# Reshaping a minibinder against ribonuclease H

A tryptophan in a surface loop is the most distinctive residue of this site on ribonuclease H from a Deltaproteobacteria bacterium. An 88-residue minibinder was modelled against it and then altered, with each variant built on the best design so far, the incumbent. Every structure here, and every verdict on whether binding rose, fell or held, was computed rather than measured.

Target sequence: MKPMDEERGEDVITVYTDGASSGNPGPAGLGVVLLYRAHRKEISRALGVATNNVAELTAVKVALETIRNRKLPVRIHTDSTYVIGVLGGGWKAKENLDLIAEIRSLIADFASVEFVKVPAHAGVTENERADELARLGAAQSAA

Starting binder: SVVDPLIFIYAIVLEAMRGGSEEEVAREAARDMREFLGEEFTDRELRRFNRVFRRIYRGSAGRDLREVKRELRRALRREYRRILRERQ

The two are predicted to dock like this:
């Protein structure tokens, strides 16, 4: 018998996501930092014109699409209570229904996806990096 | 029902900010509550939920997180039911 949920950092894919928009809607981008053992992958993407919530949701979608080994537990860190609520908390969405359904279907392919809130001013380096990547993407959308 | 997102907001703030000052943690929760449930509750009602949260948070140091979250859920549900009765 092996313990469920025994935590060894090397067996969890750690993800930081952020979305940015210079208006709501406005030029938008996403940032993703994926960490697994010694491996690190960073993604920055321009989204054109989008709302902040669409950018936040799309960052999660891109992170999950990028992960190949879907048998590993995934822990997605975000400062977006909206993302946590609609994807992890069972909130009934009133907007973005198609995108949310798409992401929920994607999550269903994974053995385990957990959402973790990053509080404001926590000094979490990877969350700050995801924010920077999202802003770079948004800057490209504005160009 | 709005009681589930209400409990969810307070629970994720508690978990993320455990160990922080009561003022900081309650301010973060109040911000999320106003943003997501501000059209569902009056300012007075939002302050009542925040007072319930503060009481539970003050008593939570050193306790098992799952136990604190269960107590928080029960207390928030009780306050929500009081509010509904007052609205009739």

In the starting model, the target's W91 met binder residues P5, F8 and I9 from helix 1 and F36 from helix 2. A target helix carrying T81, Y82, I84 and G85 offered more packing surface. Further along, the target's K117 projected from a strand, lay against the binder's I12 and A16, and formed salt bridges with its E28 and D32. Binder M17 rested on target P119.

1. Under I12A and E28N together, the interface was predicted to become weaker. Binder I12 had packed against target I84 and K117, while E28 had paired with that lysine's charge, and the variant could not be placed reliably on the target. Alanine removes most of a hydrophobic side chain and asparagine cannot form a salt bridge, so either loss, or both, could have been responsible.

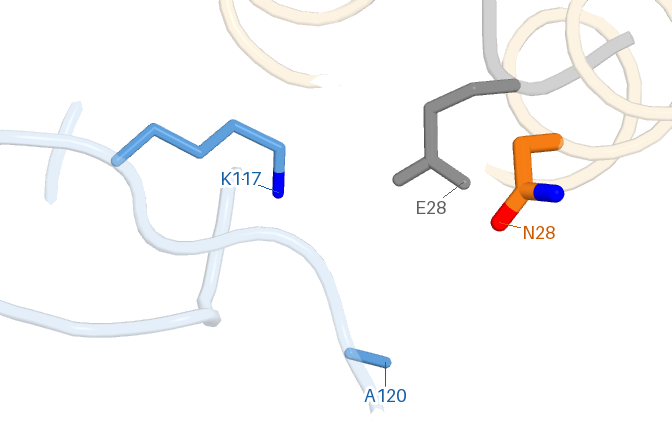
The E28N substitution, with the old side chain in gray, the new one in orange and target residues K117 and A120 in blue. Each close-up shows one of several predicted models, with close polar atoms joined by dashes; only those that persist from model to model count as bonds in the text.

2. In the V13R variant, the modelled interaction with the target was weakened. V13, on binder helix 1, had only grazed target K117, and with arginine there no dependable binding position emerged. A long, positively charged side chain beside the lysine may have brought repulsion or crowding.

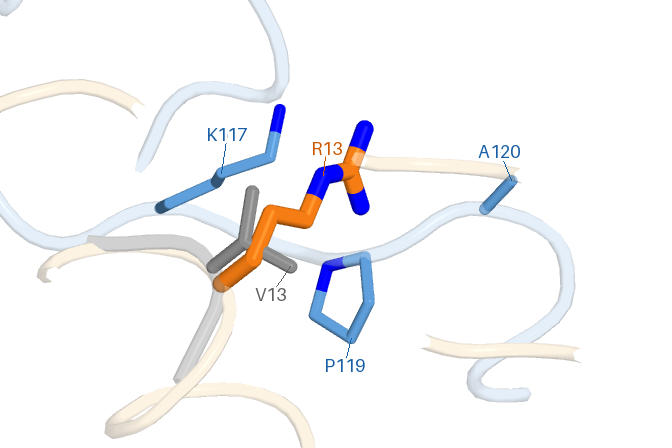
V13R, overlaid on the earlier design's pose, with target K117, P119 and A120.

3. From what the model said, A16Q likely diminished binding. The methyl group of A16, on binder helix 1, had rested against target K117, whereas the glutamine variant's placement was uncertain. Alanine lets a helix approach its partner closely, and a longer side chain may not have fitted the gap.

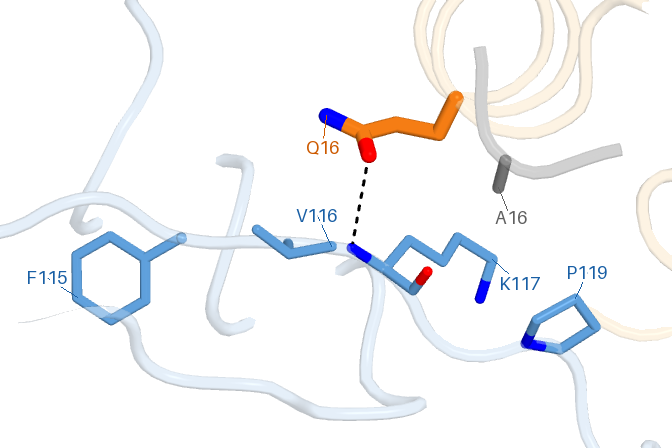
A16Q beside target F115, V116, K117 and P119.

4. Swapping in F8H gave a binder predicted to be weaker. On helix 1, the binder's F8 had bridged I84 and G85 of the target helix and G89 and W91 of the following loop. No trustworthy contacts could be assigned to the histidine. Glycines leave backbone exposed for a flat ring to lie against, and a smaller, more polar ring probably suited this largely nonpolar patch less well.

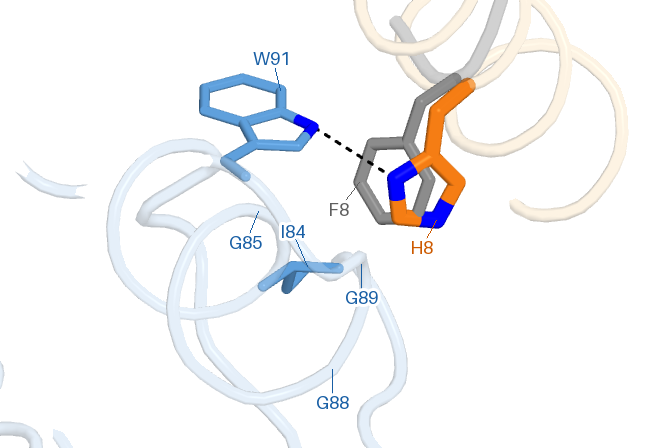
F8H among target I84, G85, G88, G89 and W91.

5. Under F8D, the computed interface became weaker. The substitution removed the binder ring that had covered the target from I84 to W91, and the model found no convincing arrangement for the complex. Aspartate is short and costly to strip of water, and that patch offered no positive partner in return, which plausibly explains the loss.

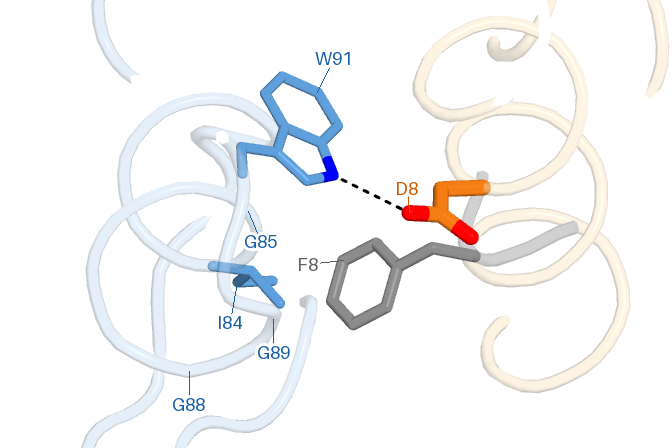
F8D with target I84, G85, G88, G89 and W91.

6. In the E28R variant, the predicted interaction was weakened. E28, on binder helix 2, had both packed against target K117 and formed a salt bridge with it, while the arginine variant had no well-defined position on the target. Reversing the charge probably turned an attraction into a repulsion, although arginine's extra bulk may also have mattered.

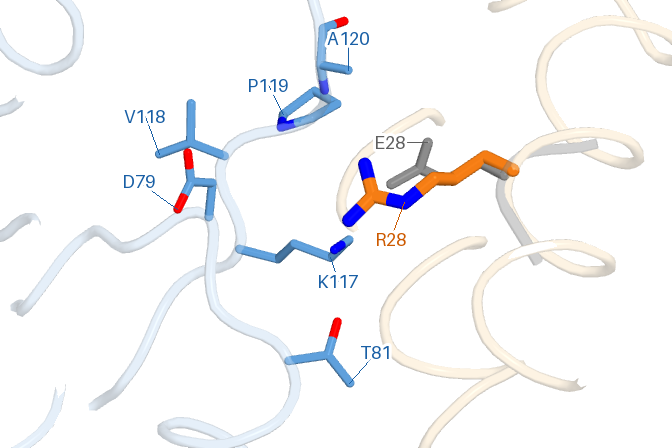
E28R, overlaid on the earlier design's pose, with target D79, T81, K117, V118, P119 and A120.

7. According to the model, A16L likely reduced binding. The binder's alanine had sat against target K117, and with leucine the docking became uncertain. Since polar glutamine and nonpolar leucine both fell short at this position, size looked a more likely obstacle than polarity.

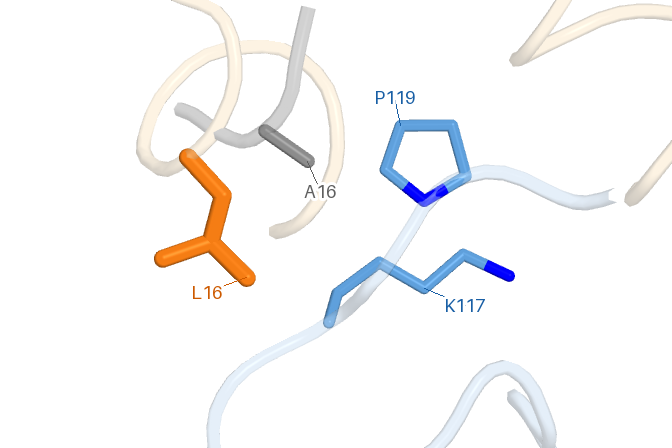
A16L next to target K117 and P119.

8. With A16L and E40W swapped in, the design ended up a weaker binder in the prediction. Binder A16 had touched target K117, while E40, on helix 2, had only brushed target K94. Neither replacement could be located with confidence at the interface. Leucine had already been unfavorable alone, so the tryptophan evidently failed to rescue it, but its own effect remained unknown.

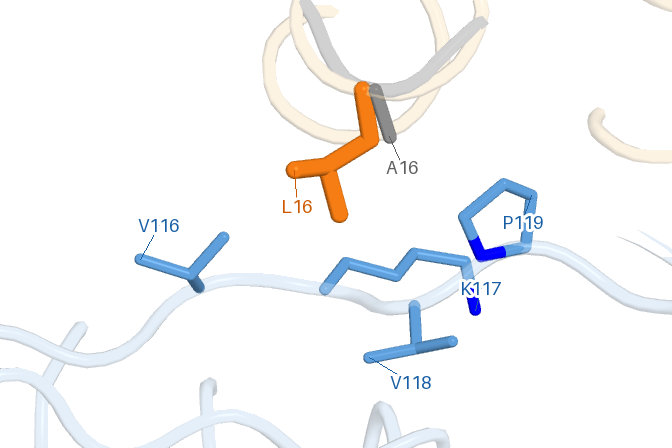
A16L in the double variant, overlaid on the earlier design's pose, with target V116, K117, V118 and P119.

9. Under P5K, the interface was predicted to become stronger, and this variant became the incumbent. Near the start of binder helix 1, proline and lysine both packed against target W91, so the contacts alone did not explain the gain. A lysine can lay its flexible carbon chain along an indole ring and bring its charge near the aromatic face, which may have made for a better contact with the same partner.

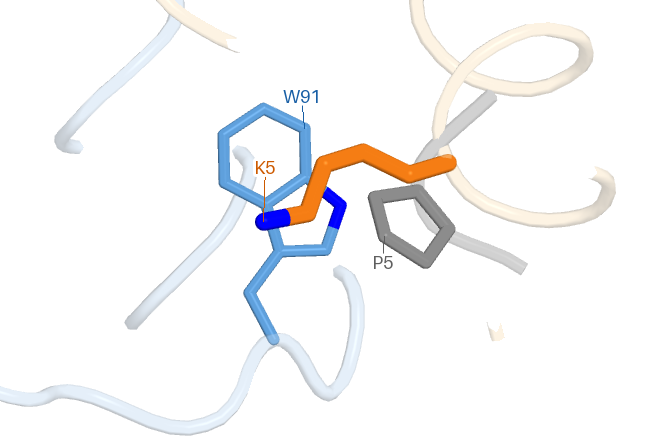
P5K beside target W91.

10. In the variant combining F8W and E28H, the computed interaction was greatly weakened relative to the new incumbent. Binder F8 had fitted against target I84, G85, G89 and W91, and E28 had formed its salt bridge with K117. Afterwards, no reliable complex emerged. Tryptophan may have been too large, and a mostly neutral histidine would give up the charge pairing, but the two effects could not be separated.

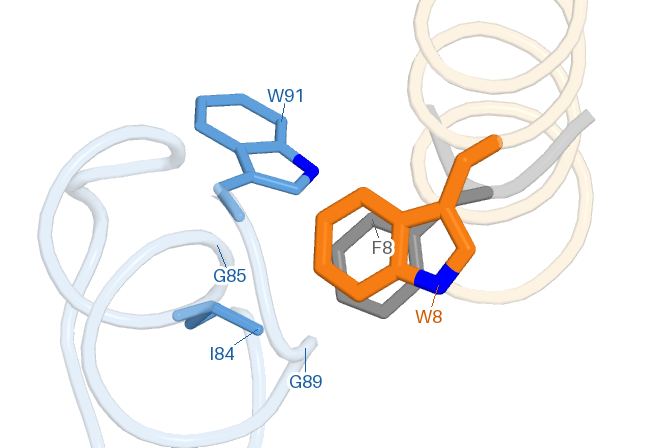
F8W among target I84, G85, G89 and W91.

11. From what the model said, F8Y with V13K likely diminished binding by a wide margin. In the incumbent, binder F8 occupied the patch beside target W91, and V13 now packed against target K117. The variant's binding mode was unresolved. Tyrosine could have pushed a hydroxyl into a snug nonpolar contact, and lysine, like arginine earlier, could have repelled K117. Neither substitution was tested alone.

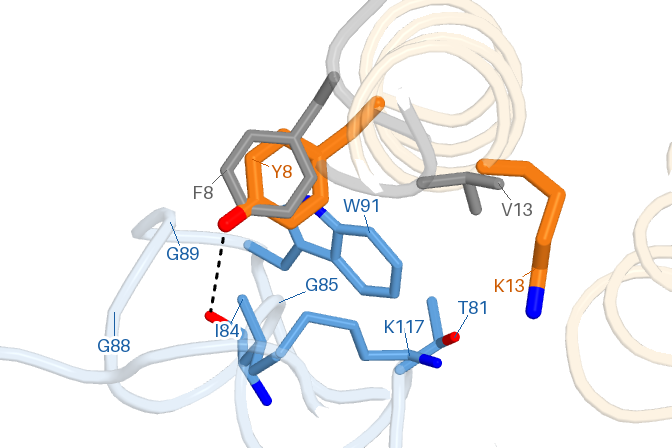
F8Y and V13K with target T81, I84, G85, G88, G89, W91 and K117.

12. Swapping in K5Y left a binder expected to be weaker than the incumbent. The binder's K5 had lain against target W91, but the tyrosine variant could not be docked with any certainty. Two aromatic rings need a suitable distance and angle to pack, and a rigid tyrosine may have been less able to reach them than lysine was to settle against the tryptophan.

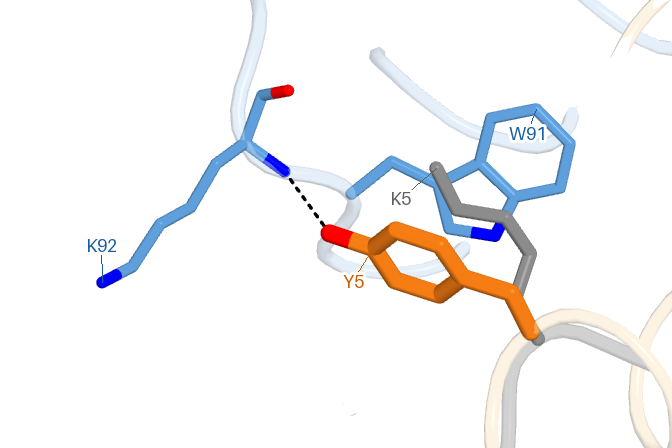
K5Y near target W91 and K92.

13. Under I12W, the modelled interface became far weaker. I12, on binder helix 1, had nestled against target I84 and K117, and no credible placement was found with tryptophan. This position lay in the middle of the interface, where a bulky double ring could well have held the surfaces apart.

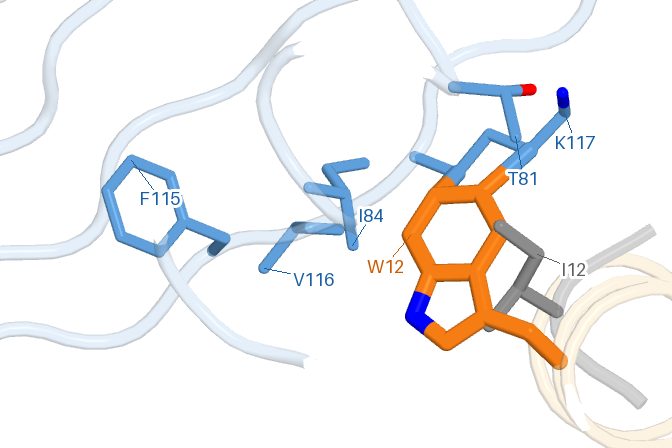
I12W with target T81, I84, F115, V116 and K117.

14. In the A16E variant, the predicted interaction was sharply weakened. The incumbent's A16 packed against target K117 and P119, while the glutamate variant yielded no dependable contacts. An acid near a lysine might seem attractive, but a salt bridge needs room to form. Together with glutamine and leucine, this result suggested that the position had space only for something small.

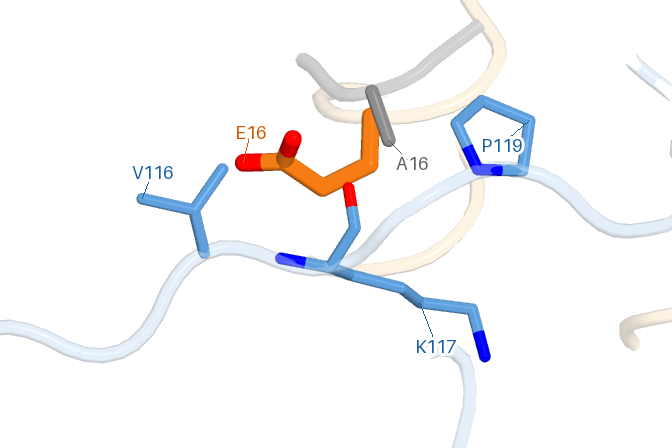
A16E beside target V116, K117 and P119.

15. According to the model, F36D likely enhanced binding greatly, and it joined P5K in the incumbent. On binder helix 2, F36 had packed against target T81, Y82 and W91. Aspartate stayed in contact with Y82 and W91 and formed a hydrogen bond to T81. Elsewhere, binder I9 gained packing against T81 and binder E28 gained a hydrogen bond to the backbone of target A120, while V13 lost its packing against K117 and D32 its hydrogen bond to T81. The shorter side chain, well suited to accepting a bond from threonine's hydroxyl, may have let both helices settle into a better fit.

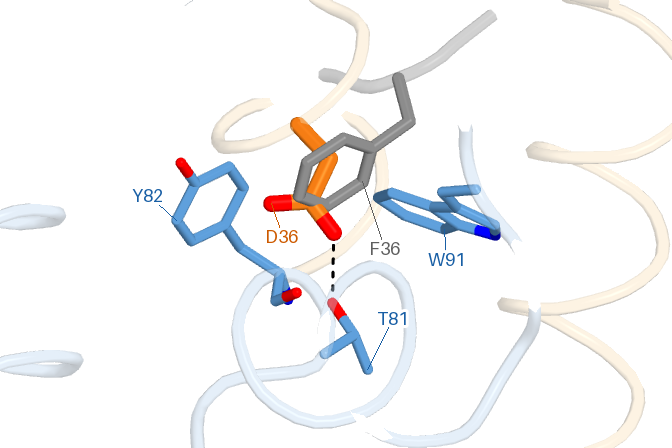
F36D with target T81, Y82 and W91.

16. With I12L and G20R swapped in, the design ended up a stronger binder in the prediction, and both were kept. The binder's L12 retained isoleucine's contacts with target I84 and K117 and also reached T81. In a binder loop, G20 had made no lasting contact, whereas R20 packed against target A122 and hydrogen-bonded to its backbone. Leucine's different branching and arginine's long reach were both plausible contributors, but neither was isolated.

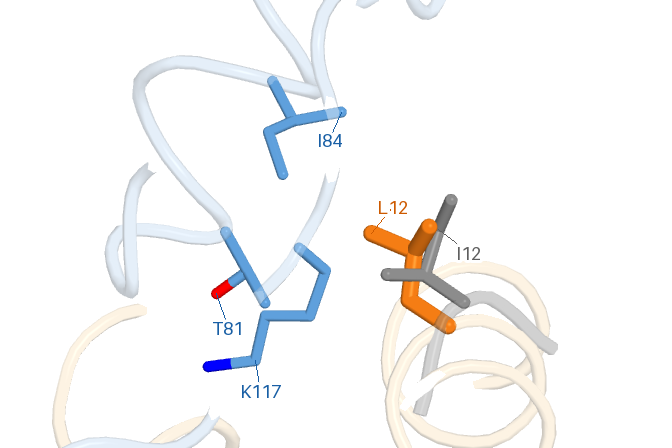
I12L among target T81, I84 and K117.

The best design overall carried P5K, I12L, G20R and F36D. It was predicted to bind far better than the starting binder, with a confidently modelled interface.

Final binder: SVVDKLIFIYALVLEAMRGRSEEEVAREAARDMREDLGEEFTDRELRRFNRVFRRIYRGSAGRDLREVKRELRRALRREYRRILRERQ

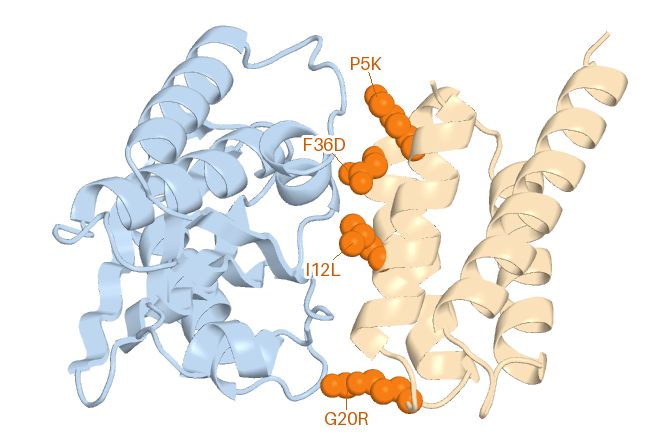
The whole final complex, with the target in pale blue, the binder in pale orange and the side chains changed by P5K, I12L, G20R and F36D as orange spheres.

Around the target's W91 and the neighboring helix, the predictions favored closely fitted packing from binder helix 1. That meant lysine at position 5 over proline or tyrosine, phenylalanine at 8, and a medium-sized aliphatic residue at 12. Binder I9 and M17 also supplied packing, though they were never varied. At position 36, a short aspartate able to hydrogen-bond to target T81 was strongly preferred to phenylalanine.

Around the target's K117, the predictions favored a small alanine at binder position 16 and an acid at 28, with the untested D32 also pairing with the lysine. Arginine at 20 extended the interface to the backbone of target A122, although its benefit was seen only alongside I12L.

The changes to avoid, by these predictions, were polar replacements at binder position 8, tryptophan at 12, larger side chains at 16, and positive charge at 13 or 28. That last warning depended on position, since the final binder's R31 sat close to target K117 while packing against A120.